# Side-chain replacements in a nanobody against a bacterial HAD family hydrolase

A helix-borne tryptophan, in a patch rich in arginines and acidic residues, was the most distinctive feature of this site on a bacterial HAD family hydrolase. The binder was a nanobody, with three variable loops (CDR1 to CDR3) on a conserved framework. All structures and binding effects described here were predicted by computer, and none was measured at the bench.

Target sequence: MIRALIFDFDGLILETEEPIYRSWKEVYEARGVALPFELWVKTVGSSNQAFHPQRYLEQRLGAPLPQDVLDRRIARRVELVLAEPLMPGVADLAEAARAQGMKVGVASSSSRDWVRGHLERLGIVDLIDCLRTRDDVEHVKPDPDLYLASLDCLGVAAGEAVAIEDSPNGITAAKSAGLRCVVVPNSITAGLDLSQADLRLTSLADVTLPQLLERLGQTK

Starting nanobody: EVQLVESGGGLVQAGGSLRLSCAASGFTFSESAMYWYRQAPGKQRVVVASILKDGDTAYSNSVKGRFTISRDNAKNTVYLQMNSLKPEDTAVYYCARVYATIIYHKLHWGQGTQVTVSS

Structure prediction before any mutation:
């Protein structure tokens, strides 16, 4: 019997990855250089960034970028993230789970101050029974530590919890911890290998909690 | 411990002015970007104004020309001067601190101060 939902944060609760791309794209275009989205997508989802946007642009320009441009790019990324709304379906699913006496957790490779600050901004911090972040574990995703720490905090067994993820690293972490895993890809992760997930959805807005649990009961 | 304490809110008639202050501690103020946000009843928090560590400012379209953000690094304080107030400016106003590097980010909020603009 499922007794808990454990949400990822970045790219699932809140779109945090596209703003990084847009902030760099603006810097590139101001200097007459294209930054194709396809190139950018190749670097997302790995633990190491294969594409280095600052280095690539500096090579094309033959000069380093000024520090004030780099500072403004970081500020711009933050402005773009802070303008992002809650991803569709997250609040409804979390509220439905709590109404049925289920627990709701968040397990994130990001820092506590970042995740909590946004949960407060988005008005859903009170829906979260347990938050586990990079600050709580030795190893982040794809290691299972975040999900194991979340299970312990929520007081549920791995077979009683469902992870909701967007990325291959998150799926690996959840499965290694023994959870069933629902993947909801975004524009950046949709082309990656998500086949380890137990269920793939286009959006959390496309399913009610009873429908989600029924579909998971039909999987191994 | 990071602390952000807003003050200066209150009840004001339309067309009036208020000045909000946010006293900051627990971090290097001069190296942080500071923001004012507001949250109307039943709405999410939205940006009102920002000021970067170099003093560069930005404003939402709804407040441009009426609101001015400023900072005093010696006093670790950020201000919001609000002029020509309208009933739609009624909200809880939050001070926010953002510290960001390429891979590490912090977002801290104050407790908020209520601004109510009567028609």
């Amino acid at each position: 019997m499922i007794r808990a939902l454990i949400f990822d944060f970045d790219g699932l609760i809140l779109e945090t990855e596209e703003p990084i791309y847009r902030s760099w794209k603006e810097v590139y275009e101001a200097r007459g250089v294209a930054l194709p989205f396809e190139l950018w997508v190749k670097t997302v989802g790995s633990s190491n960034q294969a594409f280095h946007p600052q280095r690539y642009l500096e090579q094309r320009l033959g000069a380093p970028l000024p520090q004030d441009v780099l500072d403004r790019r970081i500020a711009r990324r933050v402005e773009l993230v802070l303008a992002e709304p809650l991803m569709p379906g997250v609040a409804d699913l979390a509220e439905a789970a709590r109404a049925q006496g289920m627990k709701v957790g968040v397990a994130s490779s990001s820092s506590r101050d970042w995740v909590r600050g946004h949960l407060e901004r988005l008005g859903i911090v009170d829906l979260i029974d347990c938050l586990r972040t990079r600050d709580d574990v030795e190893h982040v995703k794809p290691d299972p530590d975040l999900y194991l720490a979340s299970l312990d905090c929520l007081g549920v067994a791995a077979g009683e919890a469902v992870a909701i993820e967007d990325s291959p690293n998150g799926i690996t972490a959840a499965k290694s911890a023994g959870l069933r895993c629902v993947v909801v890809p975004n524009s950046i992760t949709a082309g990656l290998d998500l086949s380890q997930a137990d269920l793939r959805l286009t959006s959390l807005a496309d399913v009610t909690l009873p429908q989600l649990l029924e579909r998971l009961g039909q999987t191994k | 411990e990071v602390q952000l304490v807003e003050s200066g809110g209150g009840l004001v008639q339309a067309g009036g002015s208020l000045r909000l202050s946010c006293a900051a501690s627990g971090f290097t103020f001069s190296e942080s970007a500071m923001y004012w946000y507001r949250q109307a009843p039943g709405k999410q928090r939205v940006v009102v104004a920002s000021i970067l560590k170099d003093g560069d400012t930005a404003y939402s379209n709804s407040v441009k020309g009426r609101f001015t953000i400023s900072r005093d690094n010696a006093k670790n304080t950020v201000y919001l001067q609000m002029n020509s107030l309208k009933p739609e400016d009624t909200a809880v106003y939050y001070c926010a601190r953002v510290y960001a590097t390429i891979i590490y980010h912090k977002l801290h909020w104050g407790q908020g101060t209520q601004v109510t603009v009567s028609s």

Residues were numbered sequentially along each chain, with no antibody numbering scheme. Each mutant was made from, and compared with, the best design so far, called the baseline.

## Lysine 53 to tyrosine

Lys53 in CDR2 only grazed the target's Asp71. With tyrosine in its place, predicted affinity fell sharply. The model could not place the mutant reliably, and so faint an original contact did not explain so large a loss.

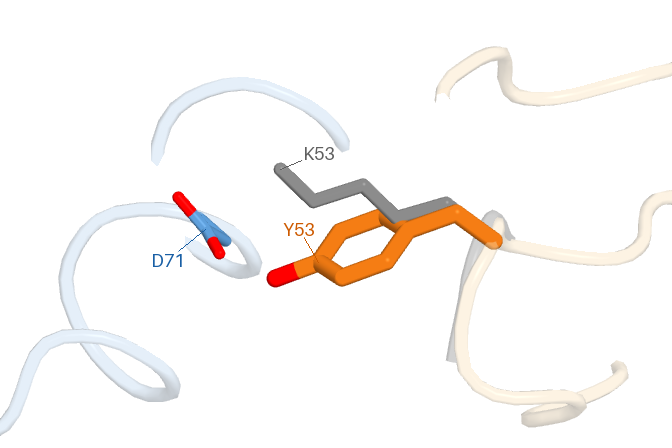
Lysine 53 (gray) to tyrosine (orange), laid onto the baseline pose beside the target's Asp71 (blue). The close-ups each come from a single predicted structure, whose polar contacts are dashed; the text counts only contacts that most of the models share.

## Tyrosine 35 to arginine and threonine 101 to isoleucine

Tyr35 in CDR1 brushed the target's Ala75, Val78 and Glu79, while Thr101 in CDR3 just reached its Ile74. Together, the replacements were predicted to be very harmful. No dependable complex emerged. Either a new charge near an arginine-rich helix or added bulk in CDR3 could have been responsible.

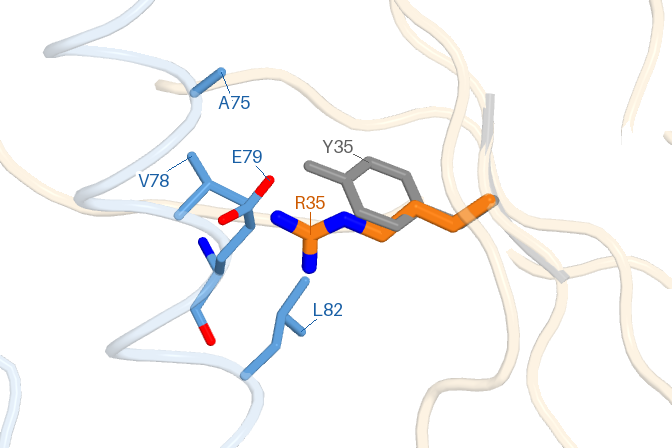
Tyrosine 35 to arginine, laid onto the baseline pose with the target's Ala75, Val78, Glu79 and Leu82.

## Lysine 106 to alanine

Lys106 in CDR3 rested against the target's Asp113. Shortening it to alanine raised predicted affinity greatly, and this mutant became the baseline.

Ala106 still touched Asp113, which gained hydrogen bonds with the binder's Tyr104 and, backbone to backbone, with its Leu107. Leu107 also lost contact with the target's Leu82. Lysine beside aspartate looked favorable on paper, but the pair had formed no salt bridge, and the smaller side chain probably let the loop settle into better hydrogen-bonding geometry.

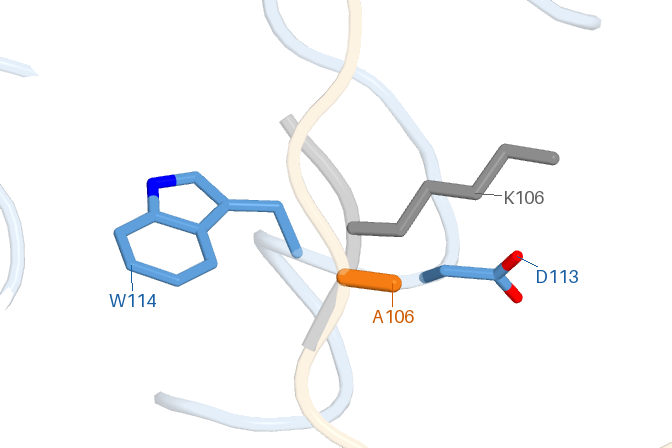
Lysine 106 to alanine, with the target's Asp113 and Trp114.

## Histidine 108 to asparagine

His108 in CDR3 lay against the target's Asp113 and hydrogen-bonded to it. Asparagine was predicted to be harmless but no improvement, so histidine stayed. Asn108 kept the hydrogen bond without the packing, which suggested that the ring itself added little.

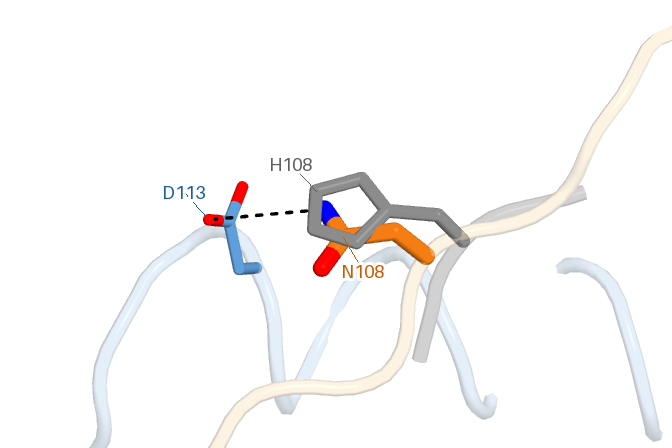
Histidine 108 to asparagine, beside the target's Asp113.

## Leucine 52 to glutamine

In the baseline, Leu52 of CDR2 made only glancing contact with the target's Arg72. Predicted affinity held about level with glutamine, and the baseline stood. Gln52 skimmed the target's Ala75 and Glu79, so neither side chain seemed engaged enough for its polarity to matter.

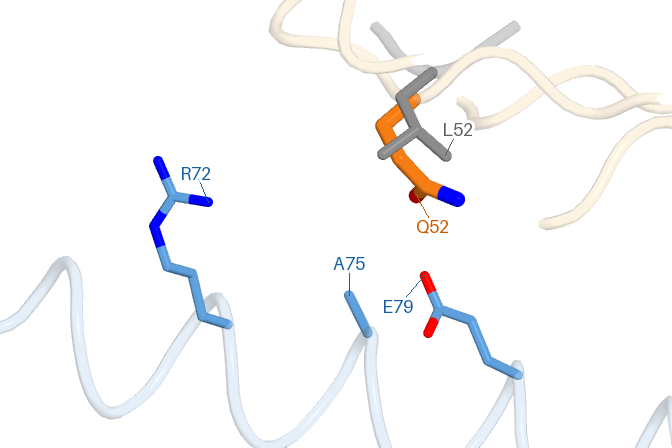
Leucine 52 to glutamine, with the target's Arg72, Ala75 and Glu79.

## Isoleucine 102 to glutamate

Ile102 in CDR3 scarcely met the target's Ile74. With glutamate there, predicted affinity increased, and the replacement was carried forward. Glu102 formed a salt bridge with the target's Arg73. The gain plausibly came from trading an underused hydrophobic group for a charge that complemented this basic helix.

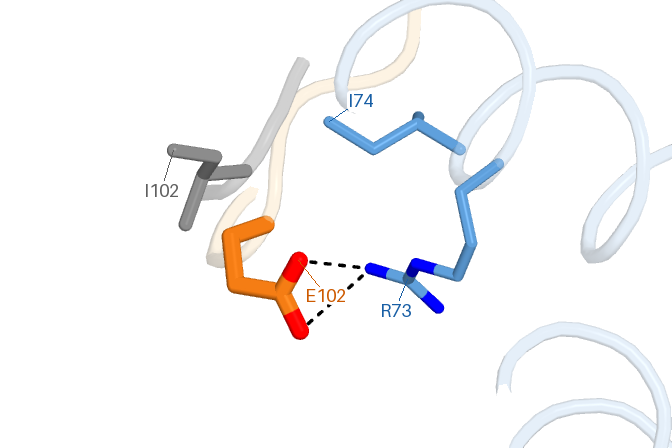
Isoleucine 102 to glutamate, near the target's Arg73 and Ile74.

## Threonine 101 to leucine

The binder's Thr101, in light contact with the target's Ile74, was next replaced on its own. By the model, the leucine mutant was far less likely to bind. It had no trustworthy placement, like the earlier mutant carrying isoleucine here. CDR3 may have needed a small or polar residue at this position to hold its shape.

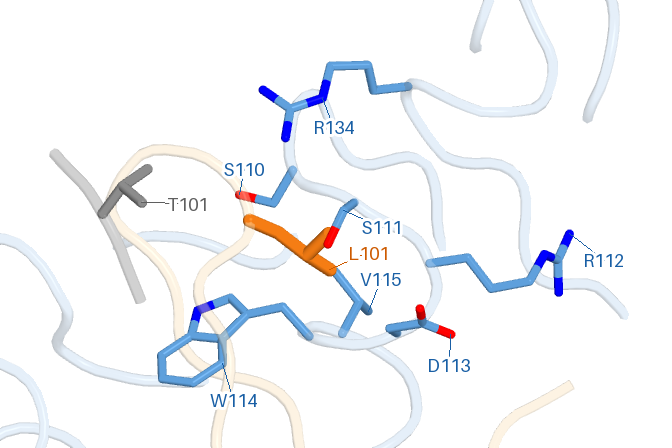
Threonine 101 to leucine, laid onto the baseline pose with the target's Ser110 through Val115 and Arg134.

## Alanine 58 to lysine and histidine 105 to leucine

Ala58 in CDR2 had no lasting contact with the target. His105 in CDR3 packed against the target's Arg77 and Trp114, hydrogen-bonded to Arg77, and made a backbone hydrogen bond to Ser111. The double mutant was superior by the score and became the baseline.

Lys58 lay against the target's Glu79 and formed a salt bridge with it, despite the like charge of nearby Arg76. Leu105 gave up the hydrogen bond to Arg77 but kept the other contacts. The new ion pair, a more hydrophobic partner for Trp114, or both could have produced the gain.

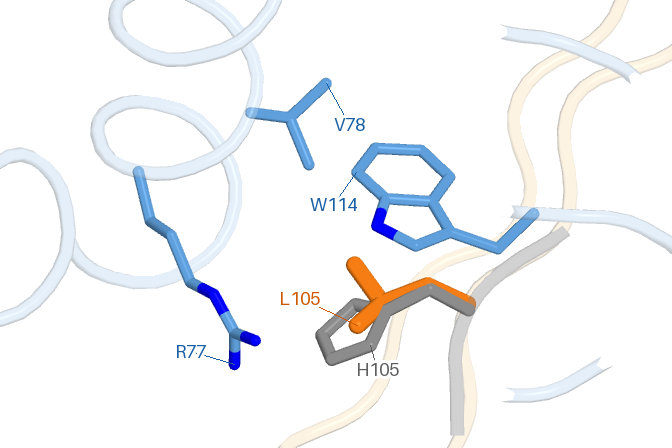
Histidine 105 to leucine, with the target's Arg77, Val78 and Trp114.

## Lysine 58 to threonine and leucine 105 to valine

The same binder positions changed again: Lys58, paired with the target's Glu79, and Leu105, seated on its Arg77 and Trp114. Predicted affinity decreased, and neither replacement was kept.

Thr58 made no stable contact, and Val105 retained Trp114 and the backbone bond to Ser111 but no longer reached Arg77. A new contact between framework Arg45 and the target's Glu120 evidently did not compensate. Both side chains may have been too short, although their effects could not be separated.

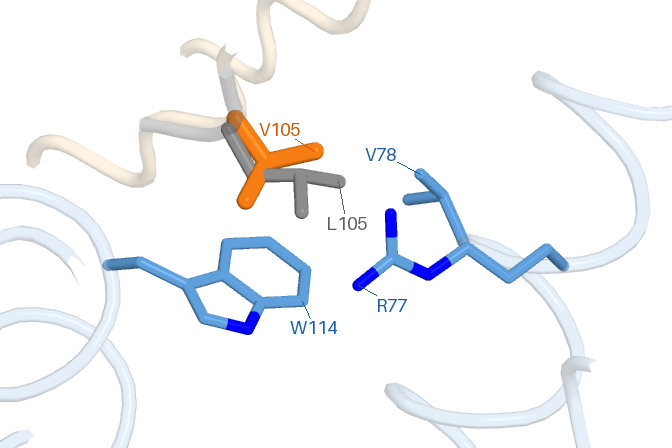
Leucine 105 to valine, with the target's Arg77, Val78 and Trp114.

## Alanine 100 to valine

Ala100 in CDR3 lightly touched the target's Ile74 and Val78. The valine mutant was inferior by the score and was set aside. Val100 packed against both residues and the target's Trp114, while the binder's Lys58 lost its packing on Glu79. The branched side chain may have nudged the nanobody out of position, so that closer local contact cost it fit elsewhere.

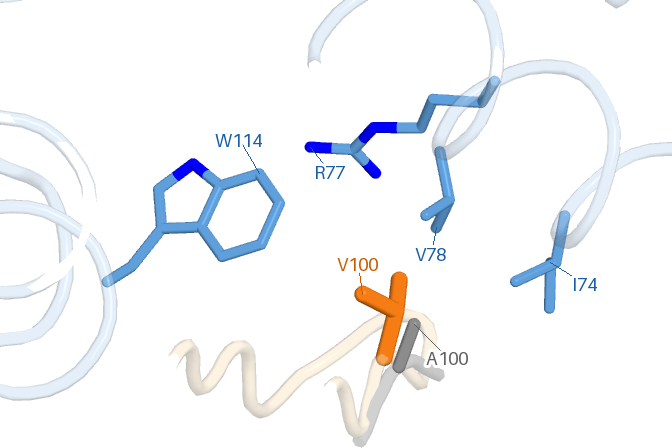
Alanine 100 to valine, among the target's Ile74, Arg77, Val78 and Trp114.

## Lysine 58 to tyrosine and tyrosine 104 to asparagine

The binder's Lys58 held its salt bridge with the target's Glu79, while Tyr104 in CDR3 leaned on the target's Ser111 and hydrogen-bonded to Asp113. Predicted affinity fell when both were replaced, leaving the baseline unchanged.

Tyr58 found no steady partner, Asn104 merely grazed the target's Arg134, and the binder's Ala106 came away from Asp113. Losses in either loop could have accounted for the decline.

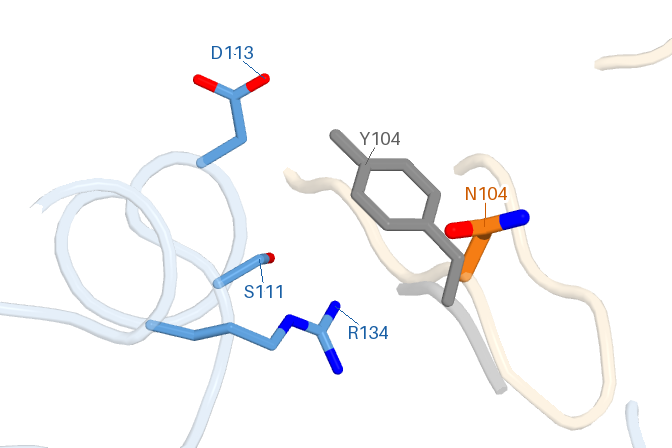
Tyrosine 104 to asparagine, with the target's Ser111, Asp113 and Arg134.

## Aspartate 56 to isoleucine

Asp56 in CDR2 sat against the target's Arg72 in a salt bridge. Isoleucine left predicted affinity essentially unchanged and was not adopted. Ile56 had no persistent contact, so the bridge appeared dispensable, perhaps because the binder's Asp54 also paired with Arg72.

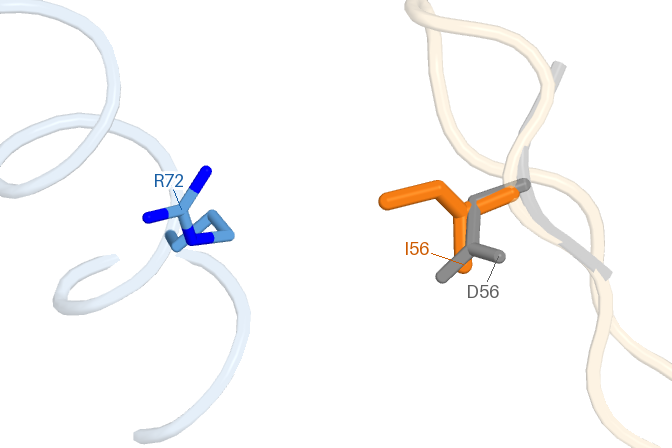
Aspartate 56 to isoleucine, beside the target's Arg72.

## Leucine 105 to isoleucine and leucine 107 to tryptophan

In CDR3, Leu105 rested on the target's Arg77 and Trp114. Leu107 fitted against the target's Trp114, Gly117 and His118 and shared a backbone hydrogen bond with Asp113. Predicted affinity dropped steeply for this pair of replacements.

The model found no convincing arrangement. Tryptophan may have been too large for the shallow surface over Gly117, though the different branching of Ile105 could also have contributed.

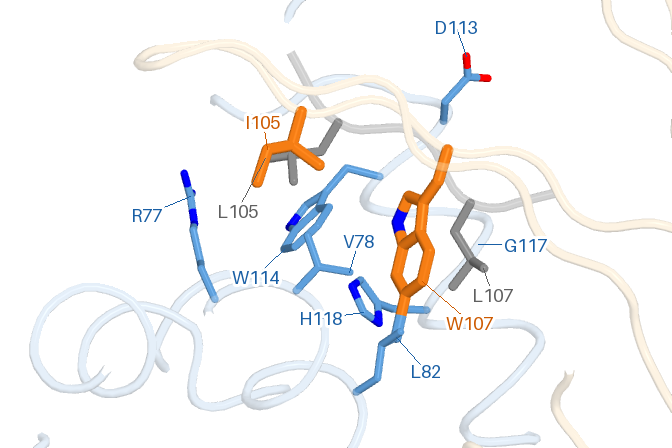
Leucine 105 to isoleucine and leucine 107 to tryptophan, with the target's Arg77, Asp113, Trp114, Gly117 and His118.

## Aspartate 54 to glycine

Asp54 in CDR2 formed the other salt bridge with the target's Arg72. Its replacement by glycine was predicted to be harmless, with no gain to alter the baseline. Gly54 lost the contact, but Asp56 was still available. Either one aspartate sufficed or Arg72 mattered little; no mutant removed both.

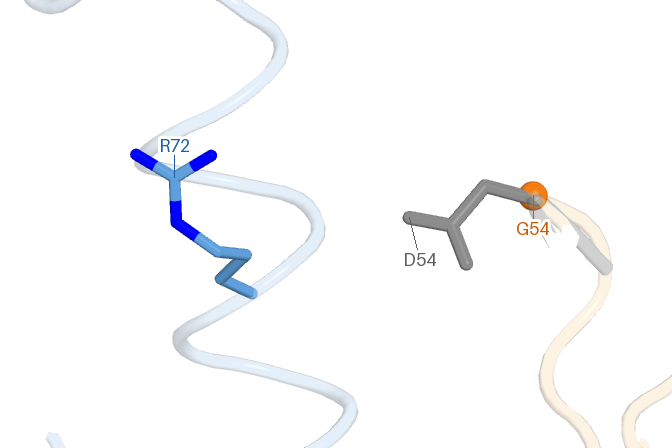
Aspartate 54 to glycine, beside the target's Arg72.

## Leucine 107 to histidine and histidine 108 to asparagine

The binder's Leu107 covered the target's Trp114, Gly117 and His118, and both it and the neighboring His108 hydrogen-bonded to Asp113. This mutant was much less likely to bind, by the model, and its position on the target was uncertain.

Because Asn108 alone had been tolerated in an earlier baseline, His107 was the likelier cause. A polar ring probably suited this surface less well than leucine did.

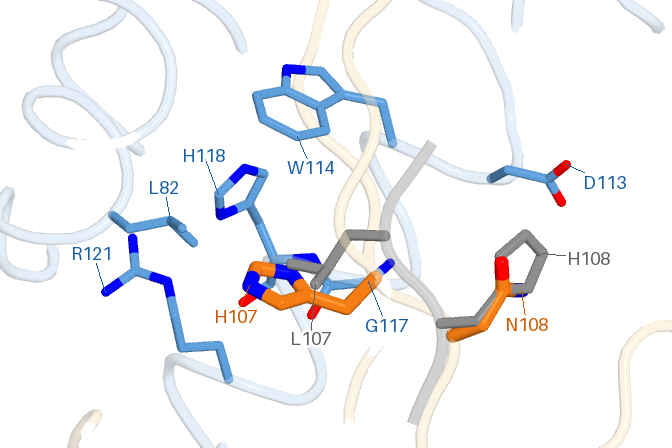
Leucine 107 to histidine and histidine 108 to asparagine, laid onto the baseline pose with the target's Asp113, Trp114, Gly117 and His118.

## The design and its interface

The best design of the series carried four replacements: alanine 58 to lysine, isoleucine 102 to glutamate, histidine 105 to leucine and lysine 106 to alanine. Its predicted affinity was far above that of the start, and its interface was modelled with confidence.

Final nanobody: EVQLVESGGGLVQAGGSLRLSCAASGFTFSESAMYWYRQAPGKQRVVVASILKDGDTKYSNSVKGRFTISRDNAKNTVYLQMNSLKPEDTAVYYCARVYATEIYLALHWGQGTQVTVSS

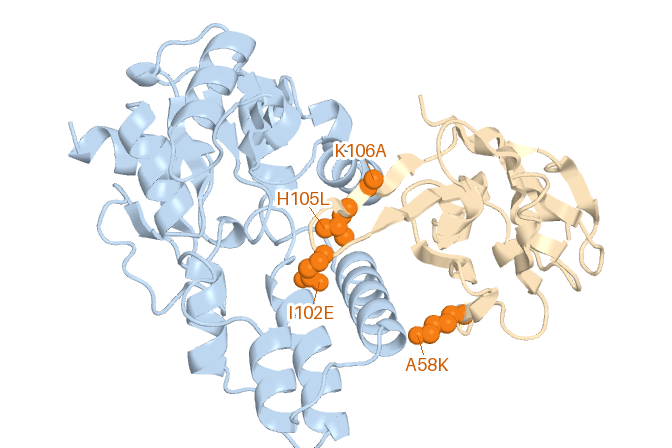
The whole final complex, with the target pale blue, the binder pale orange and the side chains that differ from the start as orange spheres.

## What the predictions favored

CDR3 carried most of the modelled interface. The predictions favored leucines at binder positions 105 and 107 against the target's Trp114, with a small alanine between them. Hydrogen bonds reached the target's Asp113 from Tyr104, the backbone of Leu107, and either histidine or asparagine at 108. Framework Trp109, never varied, extended the contact over the target's Gly117, Glu120 and Arg121.

On the neighboring target helix, the favored design matched charges, with binder Glu102 facing Arg73 and binder Lys58 facing Glu79, although only the glutamate was tested alone. Binder positions 52, 54 and 56 each tolerated a replacement.

The predictions argued for keeping the binder's Lys53 and for avoiding lysine at 106 or larger hydrophobic side chains at 100 and 101. Less directly, through double mutants, they also disfavored an aromatic ring at 107 and shorter side chains at 104 and 105.